Designing a minibinder against the DNA polymerase III chi subunit

The target was the chi subunit of DNA polymerase III from Umboniibacter, an accessory protein of the bacterial replication machinery.

Target sequence: MTAVDFYKINDSDPASLSFCALRLACKSWRAGHNTYVHCASEEQAKALLSQLNTLSPHSLVPGYVGPYQAQSTAIAFGFDESHAPVAAAEIMIQVSSNLSKCFSRFARLLELTNTNEEYASAKREAWKFYKSRGYPLRYHEI

The site combined hydrophobic helical residues (Phe19, Leu22, Leu55), basic side chains (Arg23, Lys27, Arg30) and a loop carrying Ser56 and His58. The starting binder had 75 residues and met this surface mainly through its third helix.

Starting sequence: MSLLSVEEAEALFNALSEEFNELSEKAKKRLAIMWRRLKAFFNKFKKASPEERRKLSKSLLFQIFDFKDIIEEAR

Co-folded model of the target and the binder:
């Protein structure tokens, strides 16, 4: 059953989502996990990939935009439900404010929330959904 | 989330250096190349002009927090 971990960012700036999503993705990748980042748009997916490459210029953490590739060890940045794996997978990082149907295929779902009211409200609704369905929930500060 | 001053960056880097030095010798050896690269980047930041420092601040901050995460996993 998917374990759900919420990470609270004490910042309302949208850039805080990108910064923390990439921290989590890099940590997951270094731990040896296939990592899928679900983005709200193609623009966001491309921006995250660009930032992965620029924020750590000496890092060798690889990434790509597009459909998840089970044979790749690189971080996948998807922006459509059809980009998500169709089989059991390891780590999903949800950057979008929307609930994704694909999360249940992952061993762990990492949800981000921040102090922006609209985004935080959407994430409180996501929390209620996971709780009502009996998913294990944990809460962290990042 | 940008570093605005050399003094703030130095405080963060020094705190990180103390955490790194607390690791076992095996862990320090494993992370030595990454640590050396981060030190070199911090020194580049310190020597940069104010304009260049603004461009490097976000990257330096990200690398410091990323390495802190790596240290925590290595404990």
């Amino acid at each position: 059953m998917t374990a759900v971990d919420f990470y609270k960012i004490n910042d309302s700036d949208p850039a805080s989502l990108s910064f923390c999503a990439l921290r989590l993705a890099c940590k997951s990748w270094r731990a040896g996990h296939n990592t899928y980042v679900h983005c709200a748009s193609e623009e966001q997916a491309k921006a995250l990939l660009s930032q992965l490459n620029t924020l750590s210029p000496h890092s060798l953490v690889p990434g790509y935009v597009g459909p998840y590739q089970a044979q790749s060890t690189a971080i996948a940045f998807g922006f459509d439900e059809s980009h998500a794996p169709v089989a059991a997978a390891e780590i999903m990082i949800q950057v979008s404010s929307n609930l994704s149907k694909c999360f249940s295929r992952f061993a762990r779902l990492l949800e981000l929330t921040n102090t922006n009211e609209e985004y935080a409200s959407a994430k409180r609704e996501a929390w209620k959904f996971y709780k009502s369905r009996g998913y294990p929930l944990r809460y962290h500060e990042i | 989330m940008s570093l605005l001053s050399v003094e703030e960056a130095e405080a963060l880097f020094n705190a990180l250096s103390e955490e790194f030095n607390e690791l076992s010798e095996k862990a320090k050896k494993r992370l030595a190349i990454m640590w050396r690269r981060l030190k070199a980047f911090f020194n580049k930041f310190k020597k940069a002009s104010p304009e260049e420092r603004r461009k490097l601040s976000k990257s330096l901050l990200f690398q410091i927090f990323d390495f802190k995460d790596i240290i925590e996993e290595a404990r």

All structures and binding effects described here were computed, and none was measured. Each mutant was built on the working design, the best one so far, and compared with it.

The first mutant had glycine in place of binder Ser59 and glutamate in place of Gln63. The serine had packed against target Leu55 and hydrogen-bonded to its backbone, while the glutamine lay against target Ser56. The pair ranked worse. No reliable binding pose emerged. Glycine lacks the hydroxyl and tends to loosen helices, but the added charge may also have contributed.

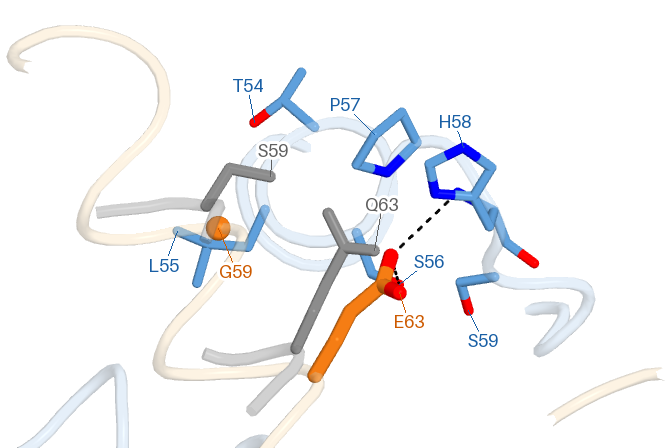
Glutamate in place of binder Gln63 and glycine in place of Ser59 near target Leu55 and Ser56, with old side chains gray, new ones orange and target residues blue. Throughout, dashed lines are the polar contacts of just the one model drawn; the text follows the consensus of the predictions, so the two can differ.

Next came alanine in place of binder Leu61, which touched target Phe19, and leucine in place of Phe62, which reached target Phe19, Leu22, Arg23, Leu55 and Ser56. The calculation strongly disfavored this mutant and could not place it with confidence. Shrinking both side chains probably left the hydrophobic center underfilled.

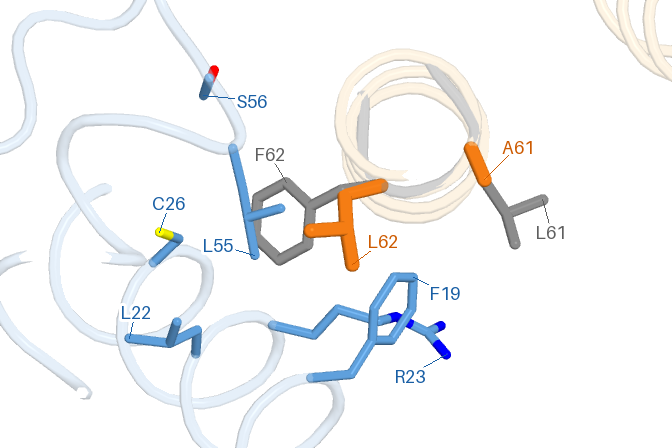
Leucine in place of binder Phe62 and alanine in place of Leu61, overlaid on the earlier pose near target Phe19, Leu22 and Leu55.

Tryptophan in place of binder Phe65, which rested on target Phe19 and Arg23, was predicted to be neutral. The larger ring kept both partners, suggesting spare room that offered nothing extra.

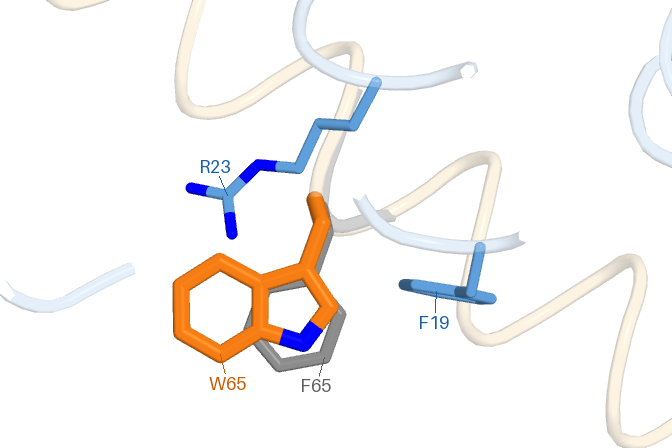
Tryptophan in place of binder Phe65, beside target Phe19 and Arg23.

Isoleucine in place of binder Met1, a neighbor of target Phe19, was combined with methionine in place of Leu56, which had no steady target contact. This mutant ranked better and became the working design. Ile1 still packed on Phe19, Met56 stayed off the interface, and binder Glu73 gained a salt bridge to target Arg30. That bridge may have helped, but neither mutation could be credited alone.

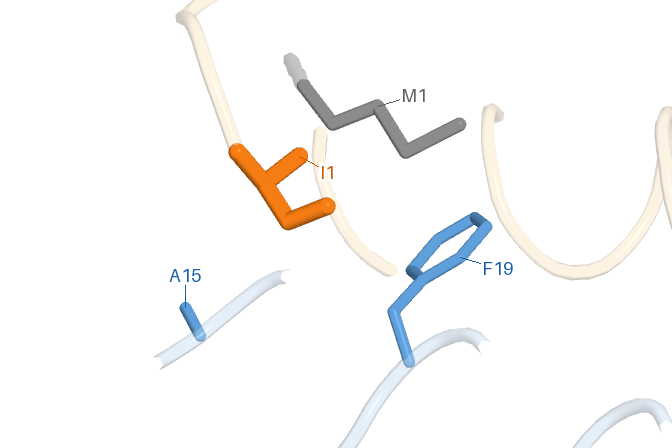
Isoleucine in place of binder Met1, beside target Ala15 and Phe19.

The following mutant put valine in place of binder Leu61, tyrosine in place of Asp66 and glutamine in place of Asp69. The leucine had touched target Phe19, and the aspartates had formed salt bridges with target Arg30 and Arg23, respectively. It was a far poorer predicted binder, with no dependable pose. Removing two negative charges opposite arginines was a plausible cause, although the shorter valine could have shared the blame.

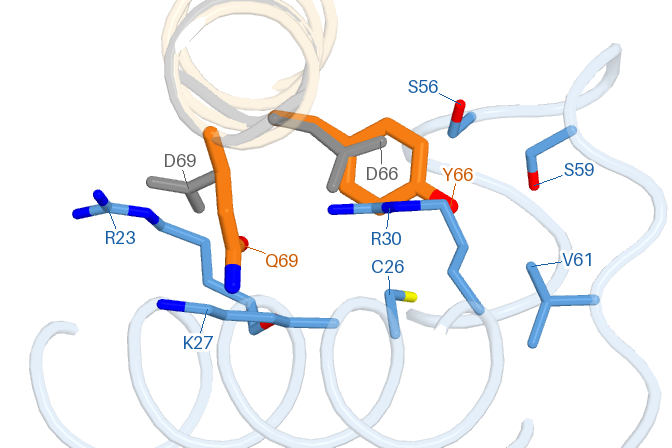
Tyrosine in place of binder Asp66 and glutamine in place of Asp69, overlaid on the earlier pose near target Arg23, Lys27 and Arg30.

Methionine was then tried in place of binder Ile1, which lay on target Phe19, and of Leu12 and Phe13, first-helix residues without lasting target contacts. The ranking hardly moved. Met1 packed on Phe19 and the bridge from binder Glu73 to target Arg30 disappeared, so neither that bridge nor isoleucine seemed essential.

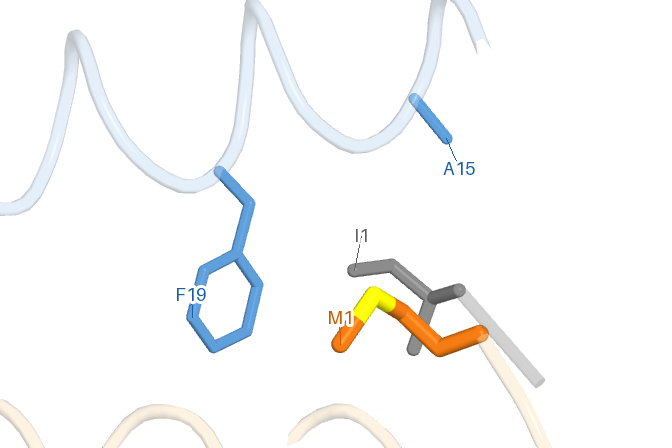
Methionine in place of binder Ile1, beside target Ala15 and Phe19.

Methionine in place of binder Ser2 and asparagine in place of Ser57 altered two residues that did not engage the target. The calculation was indifferent. Both replacements also stayed clear of it, which probably explained why.

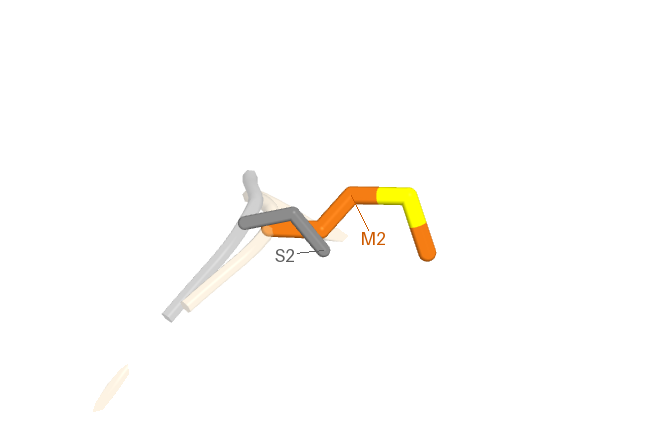
Methionine in place of binder Ser2, with no target residue close enough to be drawn.

Another mutant carried valine in place of binder Lys58, threonine in place of Ser59 and glutamine in place of Glu73. The first two had packed on target Leu55, the serine also bonding to its backbone, and the glutamate had paired with target Arg30. The combination was predicted to be deleterious. Val58 shifted to target Phe19, Thr59 kept the packing without the hydrogen bond, and Gln73 only grazed Arg30. Binder Gln63 picked up a bond to the Leu55 backbone, apparently too little to offset the lost polar contacts or the strain of two beta-branched residues in a helix.

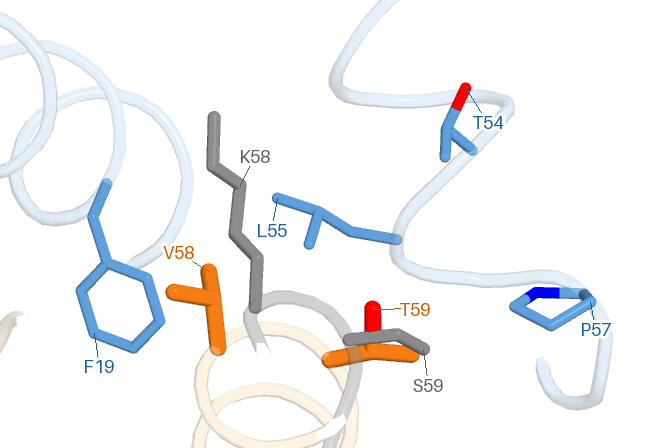
Valine in place of binder Lys58 and threonine in place of Ser59, near target Phe19 and Leu55.

Valine in place of binder Ile1, tryptophan in place of Leu61 and tyrosine in place of Phe62 changed three residues that packed on target Phe19, with Phe62 also reaching Leu22 and Leu55. The mutant ranked far worse, and its pose was uncertain. A bulkier ring and an added hydroxyl may have crowded the hydrophobic patch.

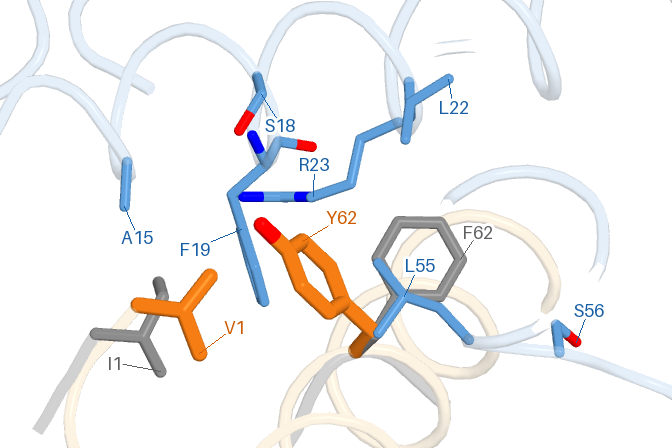
Tyrosine in place of binder Phe62 and valine in place of Ile1, overlaid on the earlier pose near target Phe19, Leu22 and Leu55.

Alanine in place of binder Ser17 and of Lys58 came together with glutamate in place of Asp66. Ser17 had no regular target partner, Lys58 lay on target Leu55, and Asp66 paired with target Arg30. The calculation favored this mutant, and all three mutations were carried forward. Glu66 kept the salt bridge, packed against Arg30 and hydrogen-bonded to target Ser56, while Ala58 only brushed the target and Ala17 stayed away. Glutamate's longer reach was one plausible reason; steadier helices from the alanines were another.

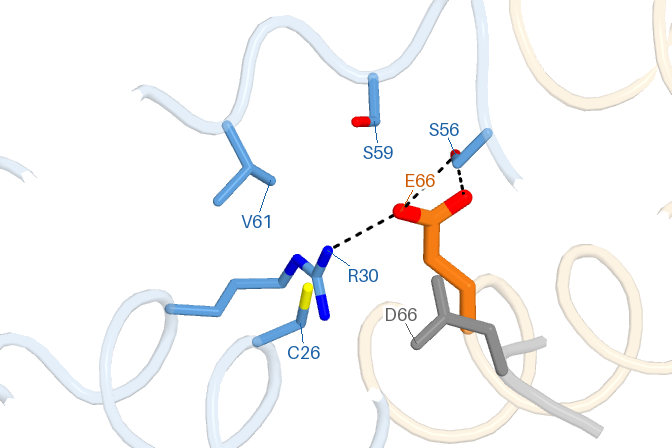
Glutamate in place of binder Asp66, near target Arg30 and Ser56.

Threonine in place of binder Ser5, a loop residue off the interface, accompanied leucine in place of Phe65, which contacted target Phe19 and Arg23. The predicted effect was neutral. Leu65 retained both partners, and although several peripheral contacts faded, binder Glu73 regained its bridge to target Arg30.

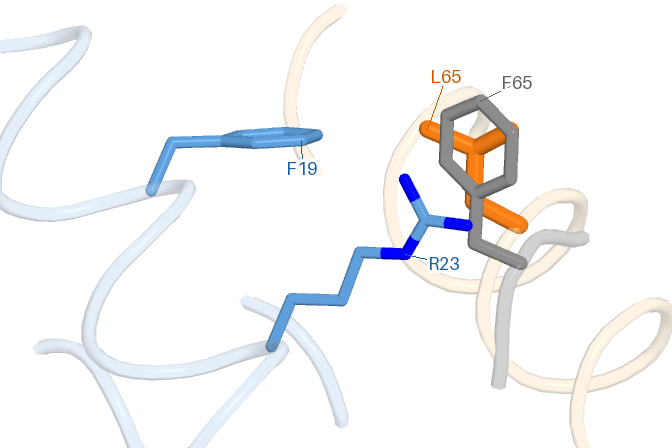
Leucine in place of binder Phe65, beside target Phe19 and Arg23.

On its own, leucine in place of binder Phe65, again at the contact with target Phe19 and Arg23, ranked about level with the working design. The packing persisted, and binder Phe62 additionally reached target Cys26. Position 65 evidently did not need an aromatic ring.

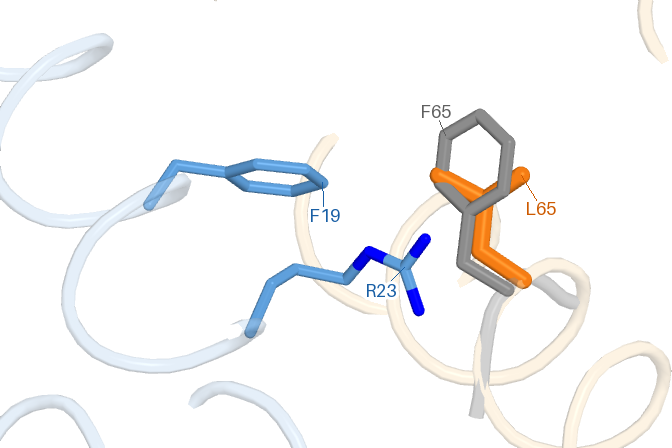
Leucine in place of binder Phe65, with target Phe19 and Arg23 alongside.

Serine in place of binder Phe62, the center of the hydrophobic contact, was paired with tyrosine in place of Gln63, which by then only skimmed target Leu55, Ser56 and Pro57. This was predicted to be highly deleterious. No convincing pose was found, most likely because serine could not fill the ring's space, though the tyrosine was not tested separately.

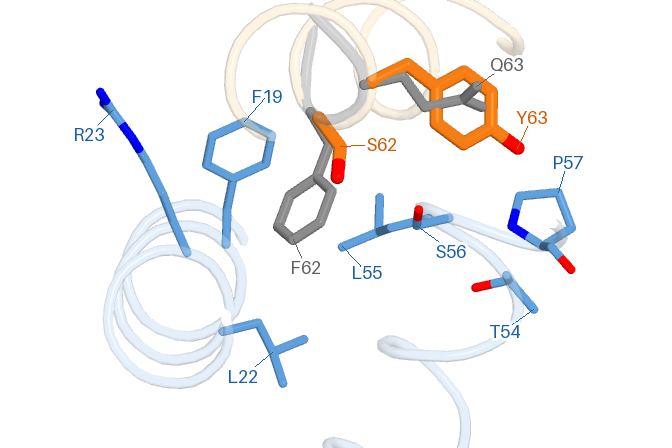
Serine in place of binder Phe62 and tyrosine in place of Gln63, overlaid on the earlier pose near target Phe19, Leu55 and Ser56.

Serine in place of binder Glu8 changed a first-helix residue with no steady target contact. The mutant was a better predicted binder and became the working design. Ser8 did not engage the target either, while the salt bridge to target Arg30 passed from binder Glu66 to Glu73. The contacts did not explain the gain.

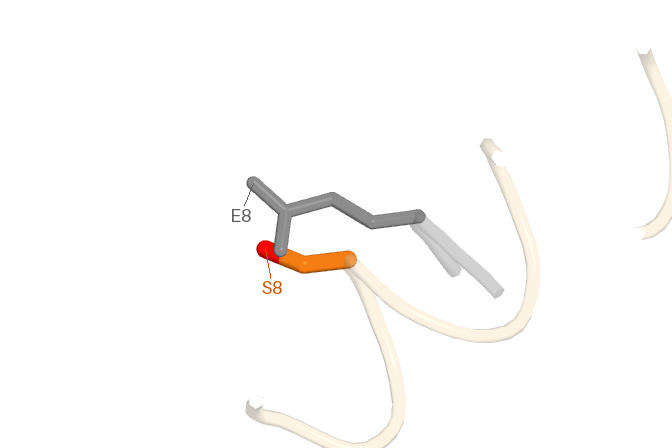
Serine in place of binder Glu8, with no target residue near enough to be shown.

In the binder's second helix, glycine in place of Ala32, which was off the interface, was tested with asparagine in place of Arg37, which packed on target His58. The pair ranked much worse. Asn37 lost that contact, and the Arg30 bridge returned to binder Glu66. Either the shorter side chain or a glycine-weakened helix could have been responsible.

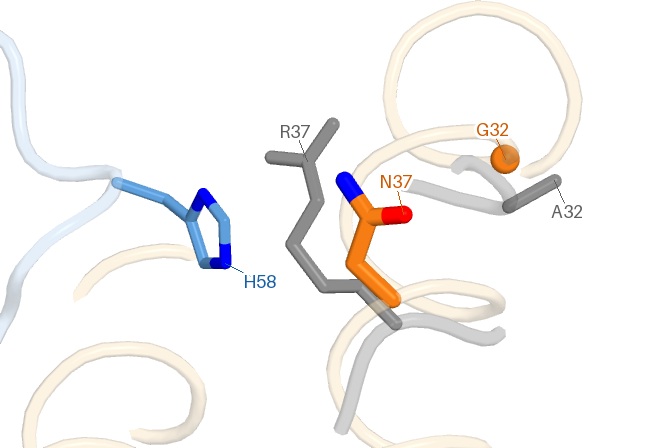
Asparagine in place of binder Arg37 and glycine in place of Ala32, with target His58.

Asparagine in place of binder Arg37, the partner of target His58, was then tested alone and was strongly disfavored by the calculation. Asn37 scarcely reached the histidine. This mutation was therefore enough for a large predicted loss, perhaps because arginine's length and flat, charged tip suited the imidazole ring.

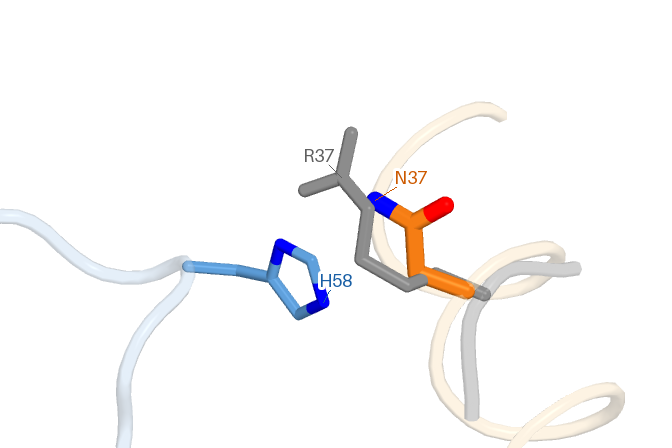
Asparagine in place of binder Arg37, beside target His58.

A further mutant combined serine in place of binder Ala27, asparagine in place of Arg37 and leucine in place of Phe65. The alanine had no target partner, the arginine lay on target His58, and the phenylalanine on target Phe19 and Arg23. It ranked worse. Leu65 kept its partners and Asn37 did pack on His58, so merely touching the histidine seemed no substitute for arginine.

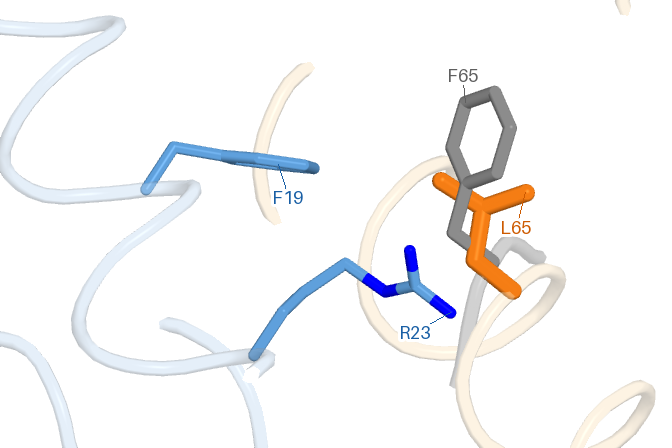
Leucine in place of binder Phe65, near target Phe19 and Arg23.

Asparagine in place of binder Arg37 and leucine in place of Phe65 were also tried as a pair, at the same contacts with target His58, Phe19 and Arg23. The result was a poorer predicted binder. Both packed as their predecessors had, Leu65 added a backbone hydrogen bond to Arg23, and binder Glu66 and Asp69 bridged to target Arg30. Leucine appeared to soften the cost of losing arginine without cancelling it.

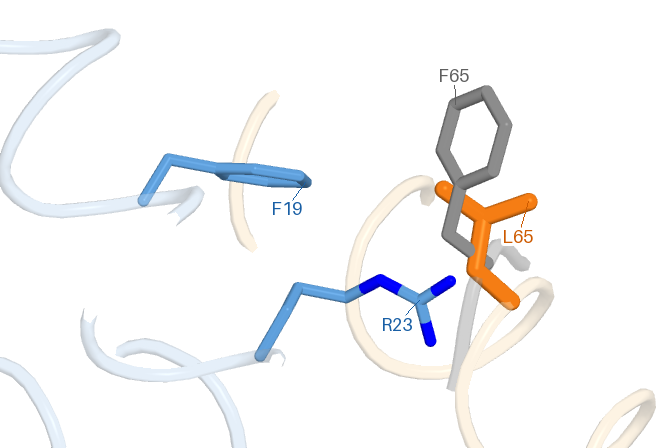
Leucine in place of binder Phe65, next to target Phe19 and Arg23.

Arginine in place of binder Ser59, which packed on target Leu55 and bonded to its backbone, was predicted to be deleterious. Arg59 kept the packing but not the hydrogen bond, and binder Asp69 lost its bridge to target Arg23. As with glycine and threonine, the result suggested that serine's small size and well-placed hydroxyl mattered.

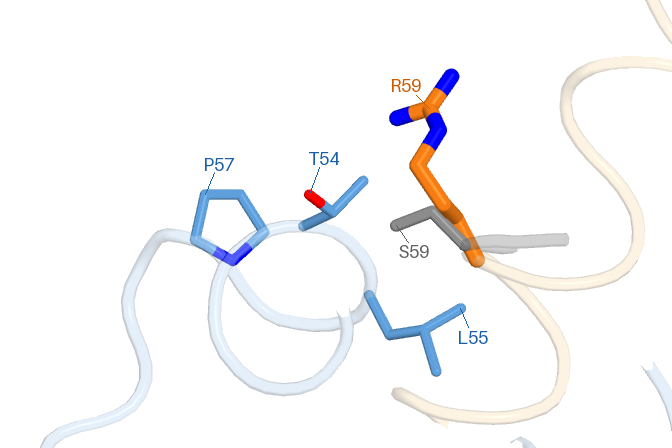
Arginine in place of binder Ser59, near target Thr54, Leu55 and Pro57.

The best design overall was the one that introduced Ser8, and it also carried Ile1, Ala17, Met56, Ala58 and Glu66. It ranked far better than the start, with a confidently predicted interface.

Final sequence: ISLLSVESAEALFNALAEEFNELSEKAKKRLAIMWRRLKAFFNKFKKASPEERRKMSASLLFQIFEFKDIIEEAR

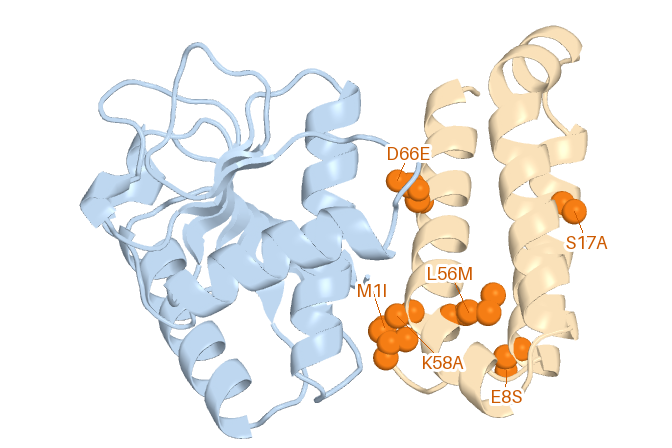
The final complex, with the target pale blue, the binder pale orange and side chains that differ from the start as orange spheres.

The predictions favored a hydrophobic center, with binder Phe62 against target Phe19, Leu22 and Leu55, and Leu61 beside it on Phe19. Every mutant altering either position fared far worse, although each carried several mutations. Binder positions 1 and 65 also covered Phe19 but were more tolerant, accepting isoleucine or methionine at 1 and phenylalanine, tryptophan or leucine at 65.

Around that center, the calculation favored keeping binder Ser59 for the backbone of target Leu55 and binder Arg37 for target His58, both supported by single mutations. The best design also faced the target's arginines with acids: Asp69 paired with Arg23, Glu73 paired with Arg30 alongside the packing of Ile70, and Glu66 hydrogen-bonded to target Ser56. No particular bridge to Arg30 tracked the ranking reliably. The changes to avoid, by these predictions, were resizing binder residues 61 and 62, removing several negative charges from the third helix, replacing Ser59 and shortening Arg37 to asparagine.